The target is subunit IIB of a cellobiose PTS transporter from an unclassified Enterococcus. Its site is largely helical, bordered by a strand and loops, and mixes positive charges with exposed hydrophobic side chains.

The target sequence is: MEKVVFIDRSTLAGSLIKIFARNIQMLSEDQISVTVLTPERLASYRFSQEKIVLVDPLLSLTDPMIHQTIPPRIKRLSFPAKHYSGMNTEGILELIQQA

The starting antibody Fv is: VH: EVKLEESGGGLVQPGGSMKLSCAASGFTFSEYEMDWVRQSPEKGLEWVAEIDDPNSDYAIHYAESVKGRFTVSRDDSKSSVYLQMNSLRAEDTGIYYCSGFDFLYWGQGTLVTVSA VL: QVVLTQSPGIMSASPGEKVTITCSASSSVSLVYWFQQKPGTSPKLWIYSTSYLRSGVPARFRGSGSGTSYSLTISRMEAEDAATYYCQQLIKTPFTFGGGTKLEIK

The predicted pose of the binder on its target:
Amino acid sequence: MEKVVFIDRSTLAGSLIKIFARNIQMLSEDQISVTVLTPERLASYRFSQEKIVLVDPLLSLTDPMIHQTIPPRIKRLSFPAKHYSGMNTEGILELIQQA
Amino acid sequence: EVKLEESGGGLVQPGGSMKLSCAASGFTFSEYEMDWVRQSPEKGLEWVAEIDDPNSDYAIHYAESVKGRFTVSRDDSKSSVYLQMNSLRAEDTGIYYCSGFDFLYWGQGTLVTVSA
Amino acid sequence: QVVLTQSPGIMSASPGEKVTITCSASSSVSLVYWFQQKPGTSPKLWIYSTSYLRSGVPARFRGSGSGTSYSLTISRMEAEDAATYYCQQLIKTPFTFGGGTKLEIK
């Protein structure tokens, strides 16, 4: 089982980031586990075996709250805007699997 | 196997109060949002409330029809979610389900009847 | 709030017939979920994010759509498919369900 983190810009109900997370877990038949965090919770999160962090496309990877809190060993990317706006869950799954 | 089990339903008079419970097992409860959904013949399926996990600061959202009267809460140490219902009305009558993991998991429901 | 209108409200189909159930949204949503419910049971997630079948759902089921128009199709009706089907949007609060389509076997 692979572990992944998604960073969500908000706690609003109906977040696309959370829908992606649950759909990835369902589509992968639980081979991928996704933890969803806000930037505020990222600072206290203890990374272990996570291979990648995917960040909401409306957040900046250079934001100090994001840039300085993710260990350098962990790959970080923004959700590709095309996959995010088109709800392309398989595209996100492939991106996770190739990391 | 994931299991959600609602309890606490029954008969209550208009203006009364009732607290529903939902006990969960078979998944890491503290990582996921939980929802309450009700069903009646007149209104069909109606979303009532959602409470998020600690990583989303336990964010809470209500349907407008219950806002101010209902309170959702959770106790992660007991893998349980609750719905405190106050100032109950006849239109609150229905089967109340708890649901989790973006509506993947559902309990069997508990019947709430609001009648004089 | 987003209103989901399902059509038809009730329909019958013979074994082997193609069935199409529609869900129309009052404003654009990115996706819908579909649920199957049989009498005396809770709803079961059947199709998630418009087109993905829940594990264990027969391959004769298909979901499609975008924007305001979504559908659930059964390529060949089976007796066990008789149930009420609901669509749901979960993009804009309050989350809303369609009124349901009761599918009966002839």

Structures and binding outcomes here all come from computation, not experiment. Numbering runs sequentially along each chain, and residues without a heavy-chain or light-chain label are the target's.

The first step makes heavy-chain P to V at position 54, whose backbone hydrogen-bonds to target R41, and light-chain L to F at position 31, which rests against M87. The variant ranks about level with the start, which remains the running best. Valine keeps the backbone bond, and phenylalanine adds contact with I19 to no evident benefit.

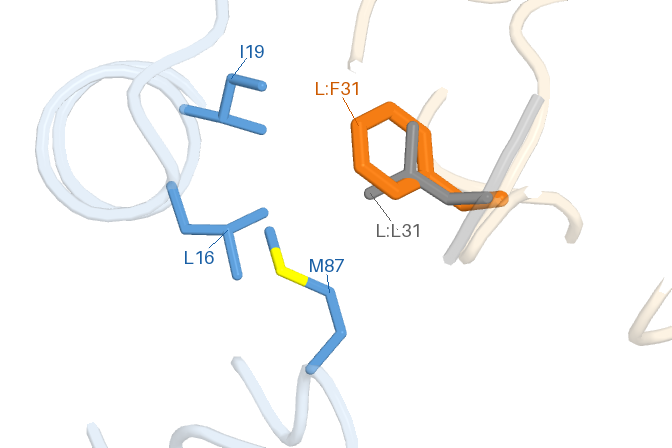
Light-chain L to F at position 31, with the old side chain gray, the new orange, and target L16, I19 and M87 blue. In every panel, a dashed line is a polar contact in that particular model; the text counts only contacts that most of the models share.

Next come heavy-chain D to I at position 52, salt-bridged to K18, and heavy-chain F to L at position 101, lying against R22, Q25 and M26. The pair scores far below the running best and is dropped. No reliable complex emerges, so either the lost charge or the lost ring could be responsible.

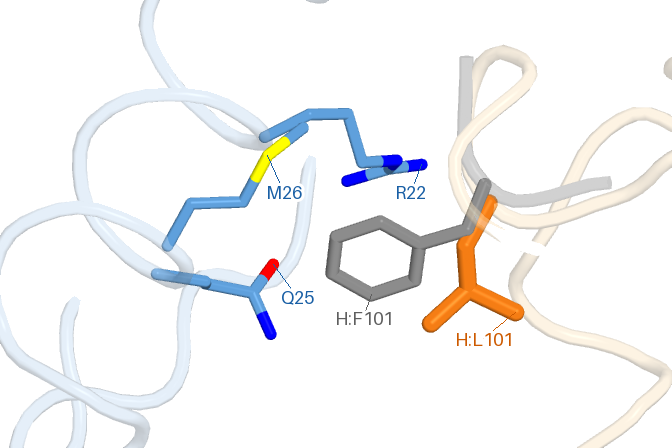
Heavy-chain F to L at position 101, laid onto the earlier pose beside target R22, Q25 and M26.

Step three combines heavy-chain S to W at position 56, hydrogen-bonded to K18, with light-chain Y to L at position 52, which touches L27, T89 and E90. The predicted effect is strongly negative, and neither is kept. The antibody cannot be placed with confidence, perhaps because tryptophan is too bulky for serine's space.

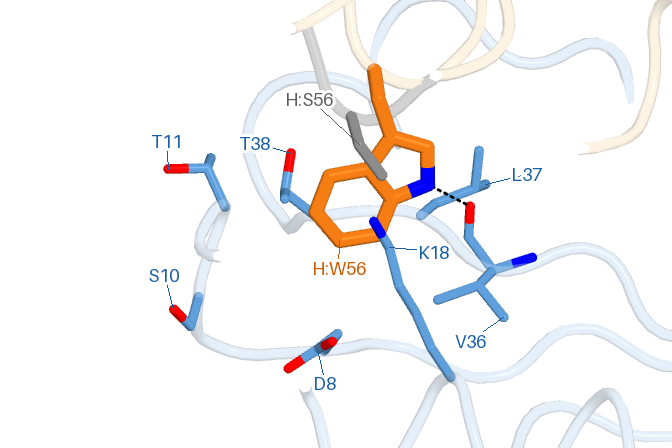
Heavy-chain S to W at position 56, among target T11, K18, V36 and T38.

Heavy-chain E to D at position 33 then shortens a salt-bridge partner of R22, while light-chain I to M at position 91 changes a residue grazing A13, G14, L16 and I19. The ranking hardly moves, and the running best stands. Aspartate pairs with K18 and methionine meets L16, but heavy-chain H61 loses its bond to the A13 backbone, so the changes may cancel.

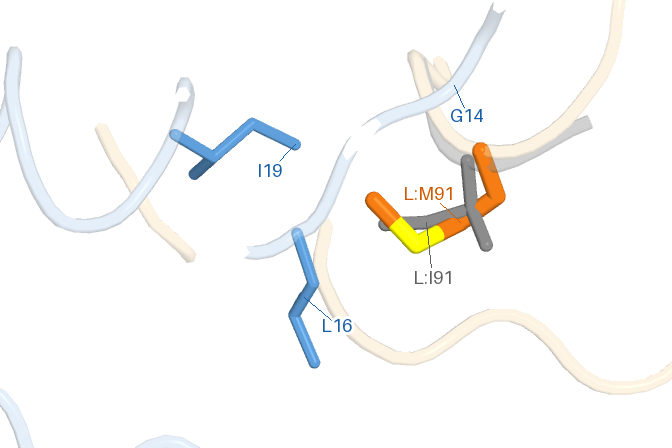
Light-chain I to M at position 91, near target G14, L16 and I19.

Step five makes heavy-chain S to T at position 56, the K18 partner, again with light-chain Y to L at position 52, against L27, T89 and E90. It ranks higher and becomes the running best. Threonine keeps the hydrogen bond and nestles against K18, V36 and T38, heavy-chain N55 gains a backbone bond to T38, and leucine makes only glancing contact. Since step three shares the leucine, tryptophan is the likely culprit there, and this spot seems to suit a small hydroxyl side chain.

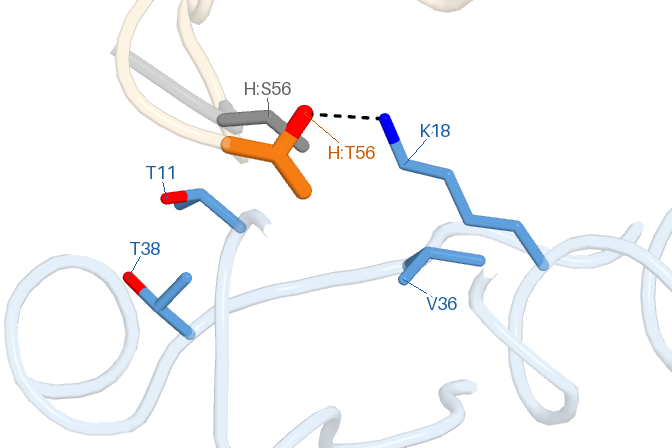
Heavy-chain S to T at position 56, among target T11, K18, V36 and T38.

The following step tries heavy-chain L to P at position 104 and light-chain L to V at position 31, which contact M26 and M87 respectively. It ranks far lower and is discarded. There is no trustworthy pose to inspect; proline may distort CDR-H3, though valine's share is unknown.

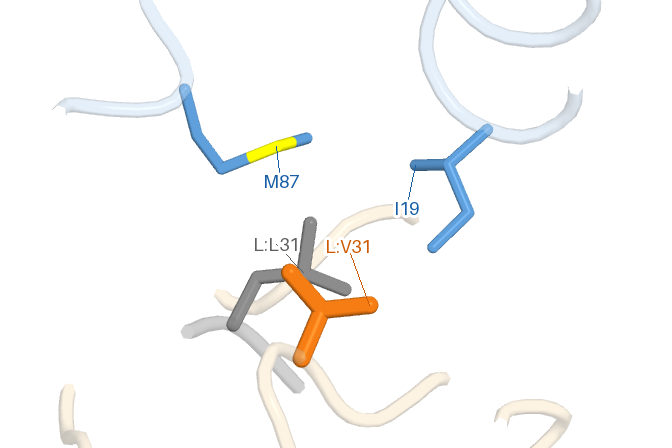
Light-chain L to V at position 31, beside target I19 and M87.

Step seven brings heavy-chain P to E at position 54, backbone-bonded to R41, and heavy-chain L to K at position 104, against M26. The predicted effect is strongly positive, and both are carried forward. The contacts do not explain it: glutamate merely brushes R41, lysine still touches M26, and heavy-chain F101 loses M26. Longer-range attraction to R41 and D30 is plausible, but neither replacement is tested alone.

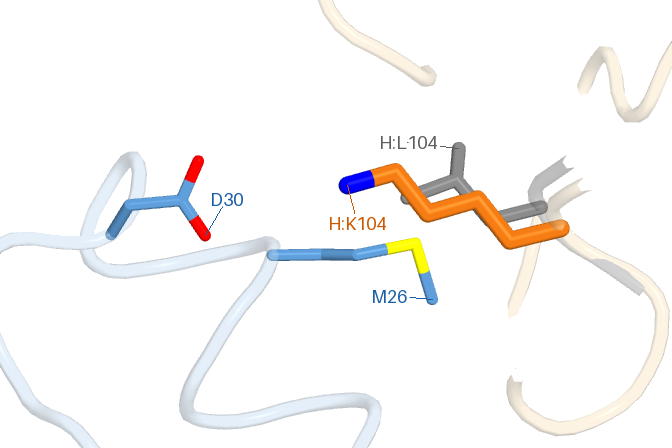
Heavy-chain L to K at position 104, with target M26 and D30.

Then come heavy-chain D to V at position 53, salt-bridged to K18, and heavy-chain D to Y at position 102, resting on R22. They score about the same as the running best and are left behind. Tyrosine spreads over G14, K18 and R22 and bonds to the G14 backbone, perhaps offsetting valine's loss of the salt bridge.

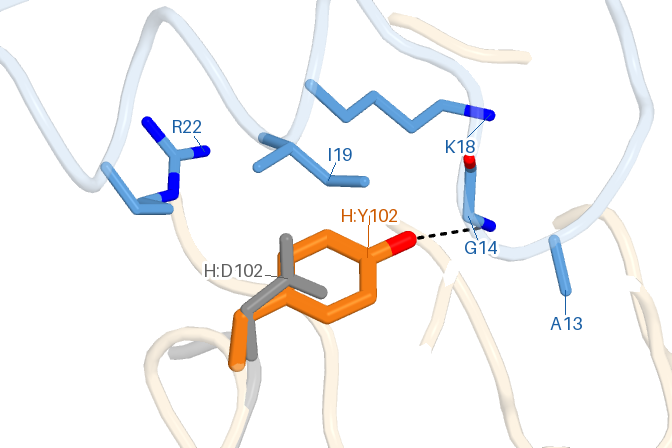
Heavy-chain D to Y at position 102, near target G14, K18 and R22.

Step nine makes heavy-chain N to I at position 55, which touches L37 and bonds to T38 and R41, and light-chain S to N at position 49, bonded to N23. The variant scores below the running best, which stays. The new asparagine adds bonds to T89 and the M87 backbone. Isoleucine keeps L37 and R41 but loses T38, and its neighbours release K18, suggesting that CDR-H2 shifts.

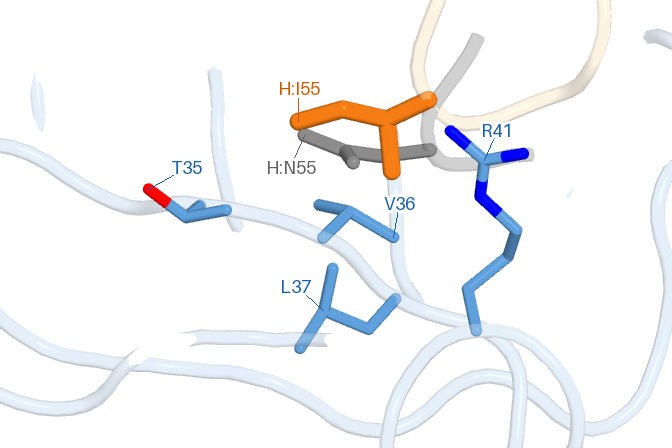
Heavy-chain N to I at position 55, alongside target T35, V36, L37 and R41.

The next replacements are heavy-chain D to A at position 52, paired with K18, and heavy-chain A to V at position 59, touching T11. The predicted effect is neutral, and neither is adopted. Valine stays on T11 while alanine scarcely reaches K18, so this salt bridge looks dispensable, perhaps because other acids remain nearby.

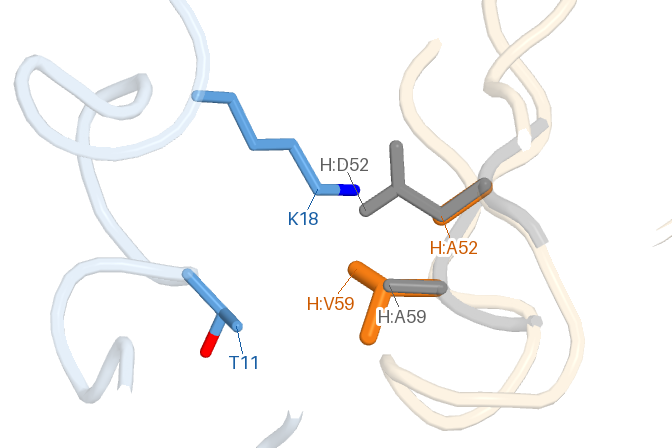
Heavy-chain D to A at position 52 and A to V at position 59, with target T11 and K18.

Step eleven joins heavy-chain N to V at position 55, the partner of L37, T38 and R41, to light-chain L to F at position 90, against I19. It ranks lower and is set aside. Phenylalanine retains I19, and valine touches L37 and R41 without hydrogen bonds, while heavy-chain T56 loses packing on K18, V36 and T38. Both branched hydrophobic substitutes for this asparagine thus seem to unsettle the loop, although neither is isolated.

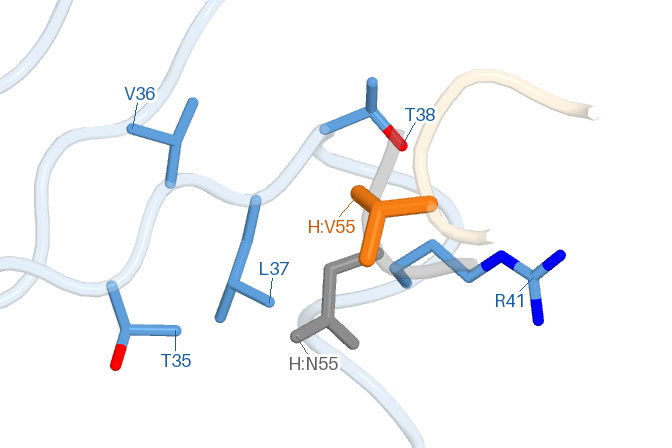
Heavy-chain N to V at position 55, alongside target L37, T38 and R41.

Heavy-chain Y to R at position 32, which leans on R22 and bonds to Q25, now accompanies heavy-chain D to E at position 53, paired with K18. The design scores far below the running best and is rejected. Arginine keeps Q25 but leaves R22, and glutamate finds no stable partner. Repulsion between the arginines and a looser hold on K18 could both contribute.

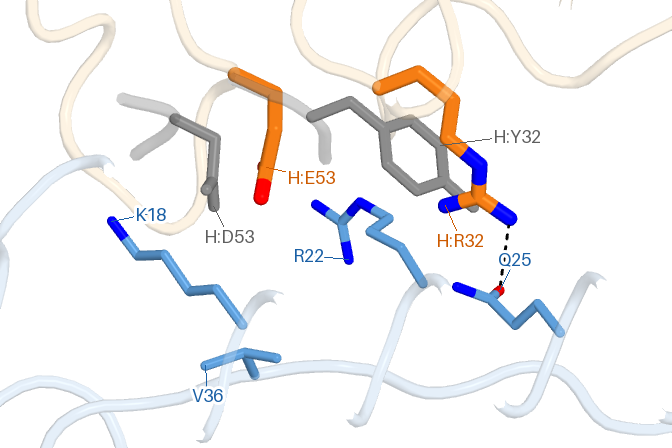
Heavy-chain Y to R at position 32 and D to E at position 53, with target K18, R22 and Q25.

Step thirteen takes heavy-chain E to A at position 31, which skims R22 and T35, with light-chain S to N at position 49, bonded to N23. The ranking is essentially unchanged, so the running best holds. Asparagine trades N23 for T89 and the M87 backbone, and alanine stays peripheral. That tolerance points to the isoleucine as step nine's likelier problem.

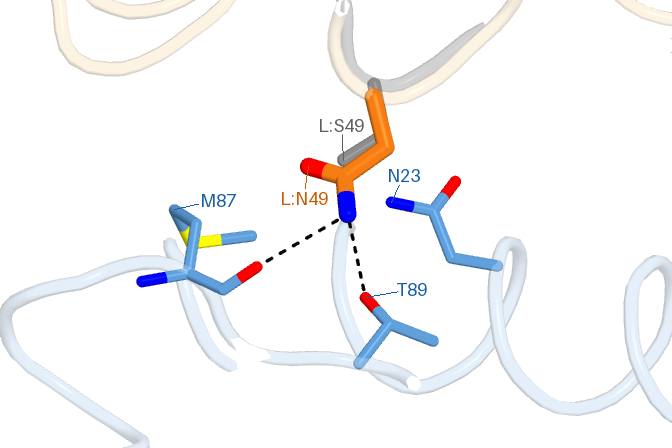
Light-chain S to N at position 49, near target N23, M87 and T89.

Next are heavy-chain D to L at position 102, against R22, and light-chain S to L at position 30, which has no lasting target contact. Together they score above the running best and take its place. The heavy-chain leucine covers I19 and R22, and the light-chain leucine reaches L16 and M87. Burying more hydrophobic surface probably helps, though the credit cannot be divided.

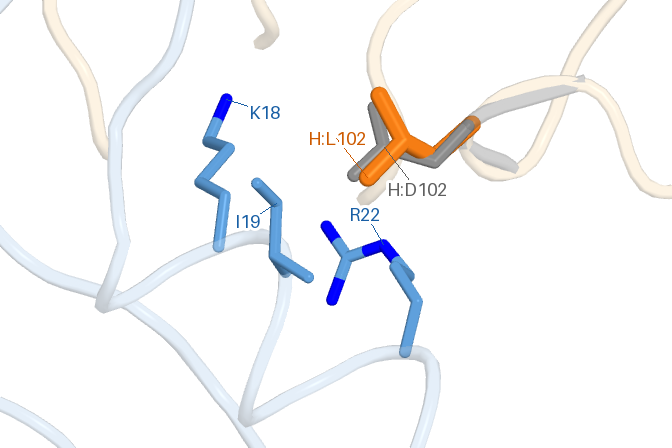
Heavy-chain D to L at position 102, beside target K18, I19 and R22.

Step fifteen makes heavy-chain Y to G at position 32 and heavy-chain F to Y at position 101, both contacting R22 and Q25. It ranks about equal and is not retained. The new tyrosine packs as phenylalanine does. Glycine gives up most contact, but new bonds from heavy-chain E31 to R22 and T35 may compensate.

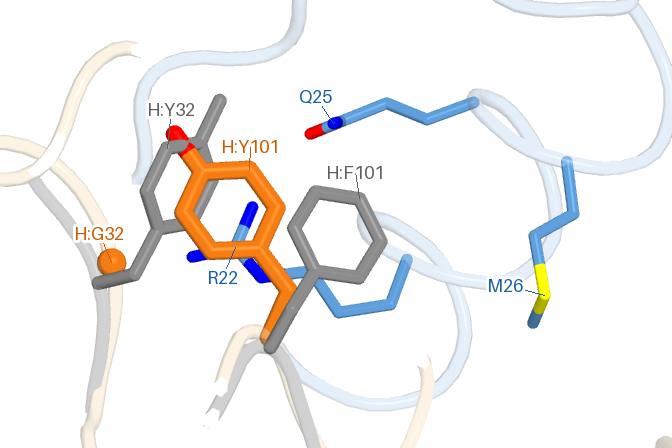
Heavy-chain F to Y at position 101 and Y to G at position 32, with target R22, Q25 and M26.

Heavy-chain D to E at position 53, the K18 partner, returns with light-chain Y to N at position 48, which covers N23 and M26 and bonds to the L27 backbone. The predicted effect is sharply negative, and both are dropped. Glutamate bridges K18 and R22, while asparagine keeps N23 and M26 but loses L27. The missing ring may matter, yet glutamate is also suspect: in both variants carrying it, heavy-chain T56 stops packing against K18.

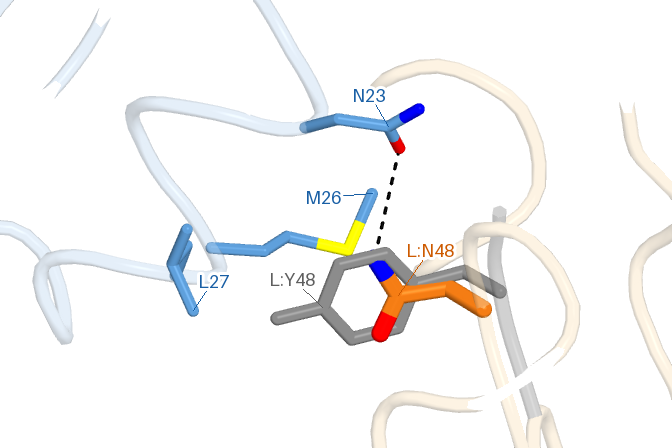
Light-chain Y to N at position 48, beside target N23, M26 and L27.

Step seventeen tries heavy-chain E to Q at position 31, at the fringe of R22, and light-chain L to K at position 31, on M87. It scores level with the running best, which remains. Glutamine stays marginal and lysine still meets M87, presumably through its aliphatic stem.

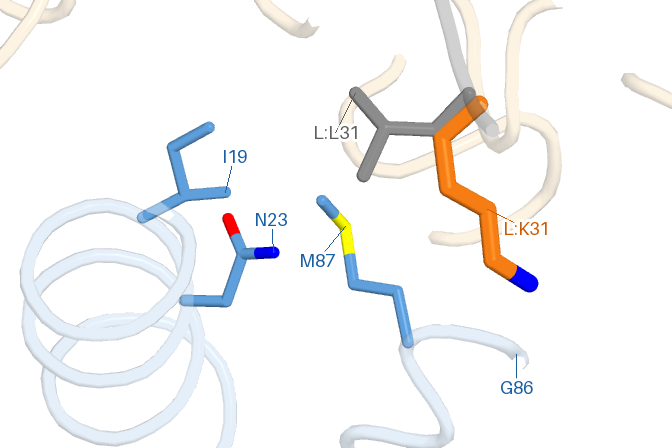
Light-chain L to K at position 31, near target I19, N23 and M87.

The overall best is the design from step fourteen, which ranks far higher than the start and has a confidently predicted interface. It carries heavy-chain E54, T56, L102 and K104, and light-chain L30 and L52.

Its sequence is: VH: EVKLEESGGGLVQPGGSMKLSCAASGFTFSEYEMDWVRQSPEKGLEWVAEIDDENTDYAIHYAESVKGRFTVSRDDSKSSVYLQMNSLRAEDTGIYYCSGFLFKYWGQGTLVTVSA VL: QVVLTQSPGIMSASPGEKVTITCSASSSVLLVYWFQQKPGTSPKLWIYSTSLLRSGVPARFRGSGSGTSYSLTISRMEAEDAATYYCQQLIKTPFTFGGGTKLEIK

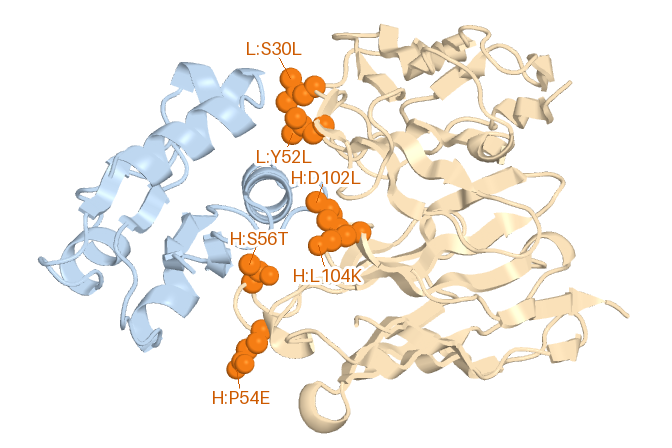
The final complex, with the target pale blue, the binder pale orange and side chains that differ from the start as orange spheres.

The predictions favor acids around target K18 and R22, supplied by heavy-chain E33, D52 and D53, though not every salt bridge seems necessary. Along V36 to T38 they favor small polar residues, heavy-chain N55 and T56. Heavy-chain F101 and L102 and light-chain L30, Y48 and L90 provide aromatic and aliphatic cover for the helical face and M87. Heavy-chain E54 and K104 are favored as a pair, near opposite charges.

The replacements to avoid, each seen only alongside another, are heavy-chain tryptophan at 56, proline at 104, isoleucine or valine at 55, arginine at 32, glutamate at 53, and isoleucine at 52 together with leucine at 101, as well as light-chain asparagine at 48.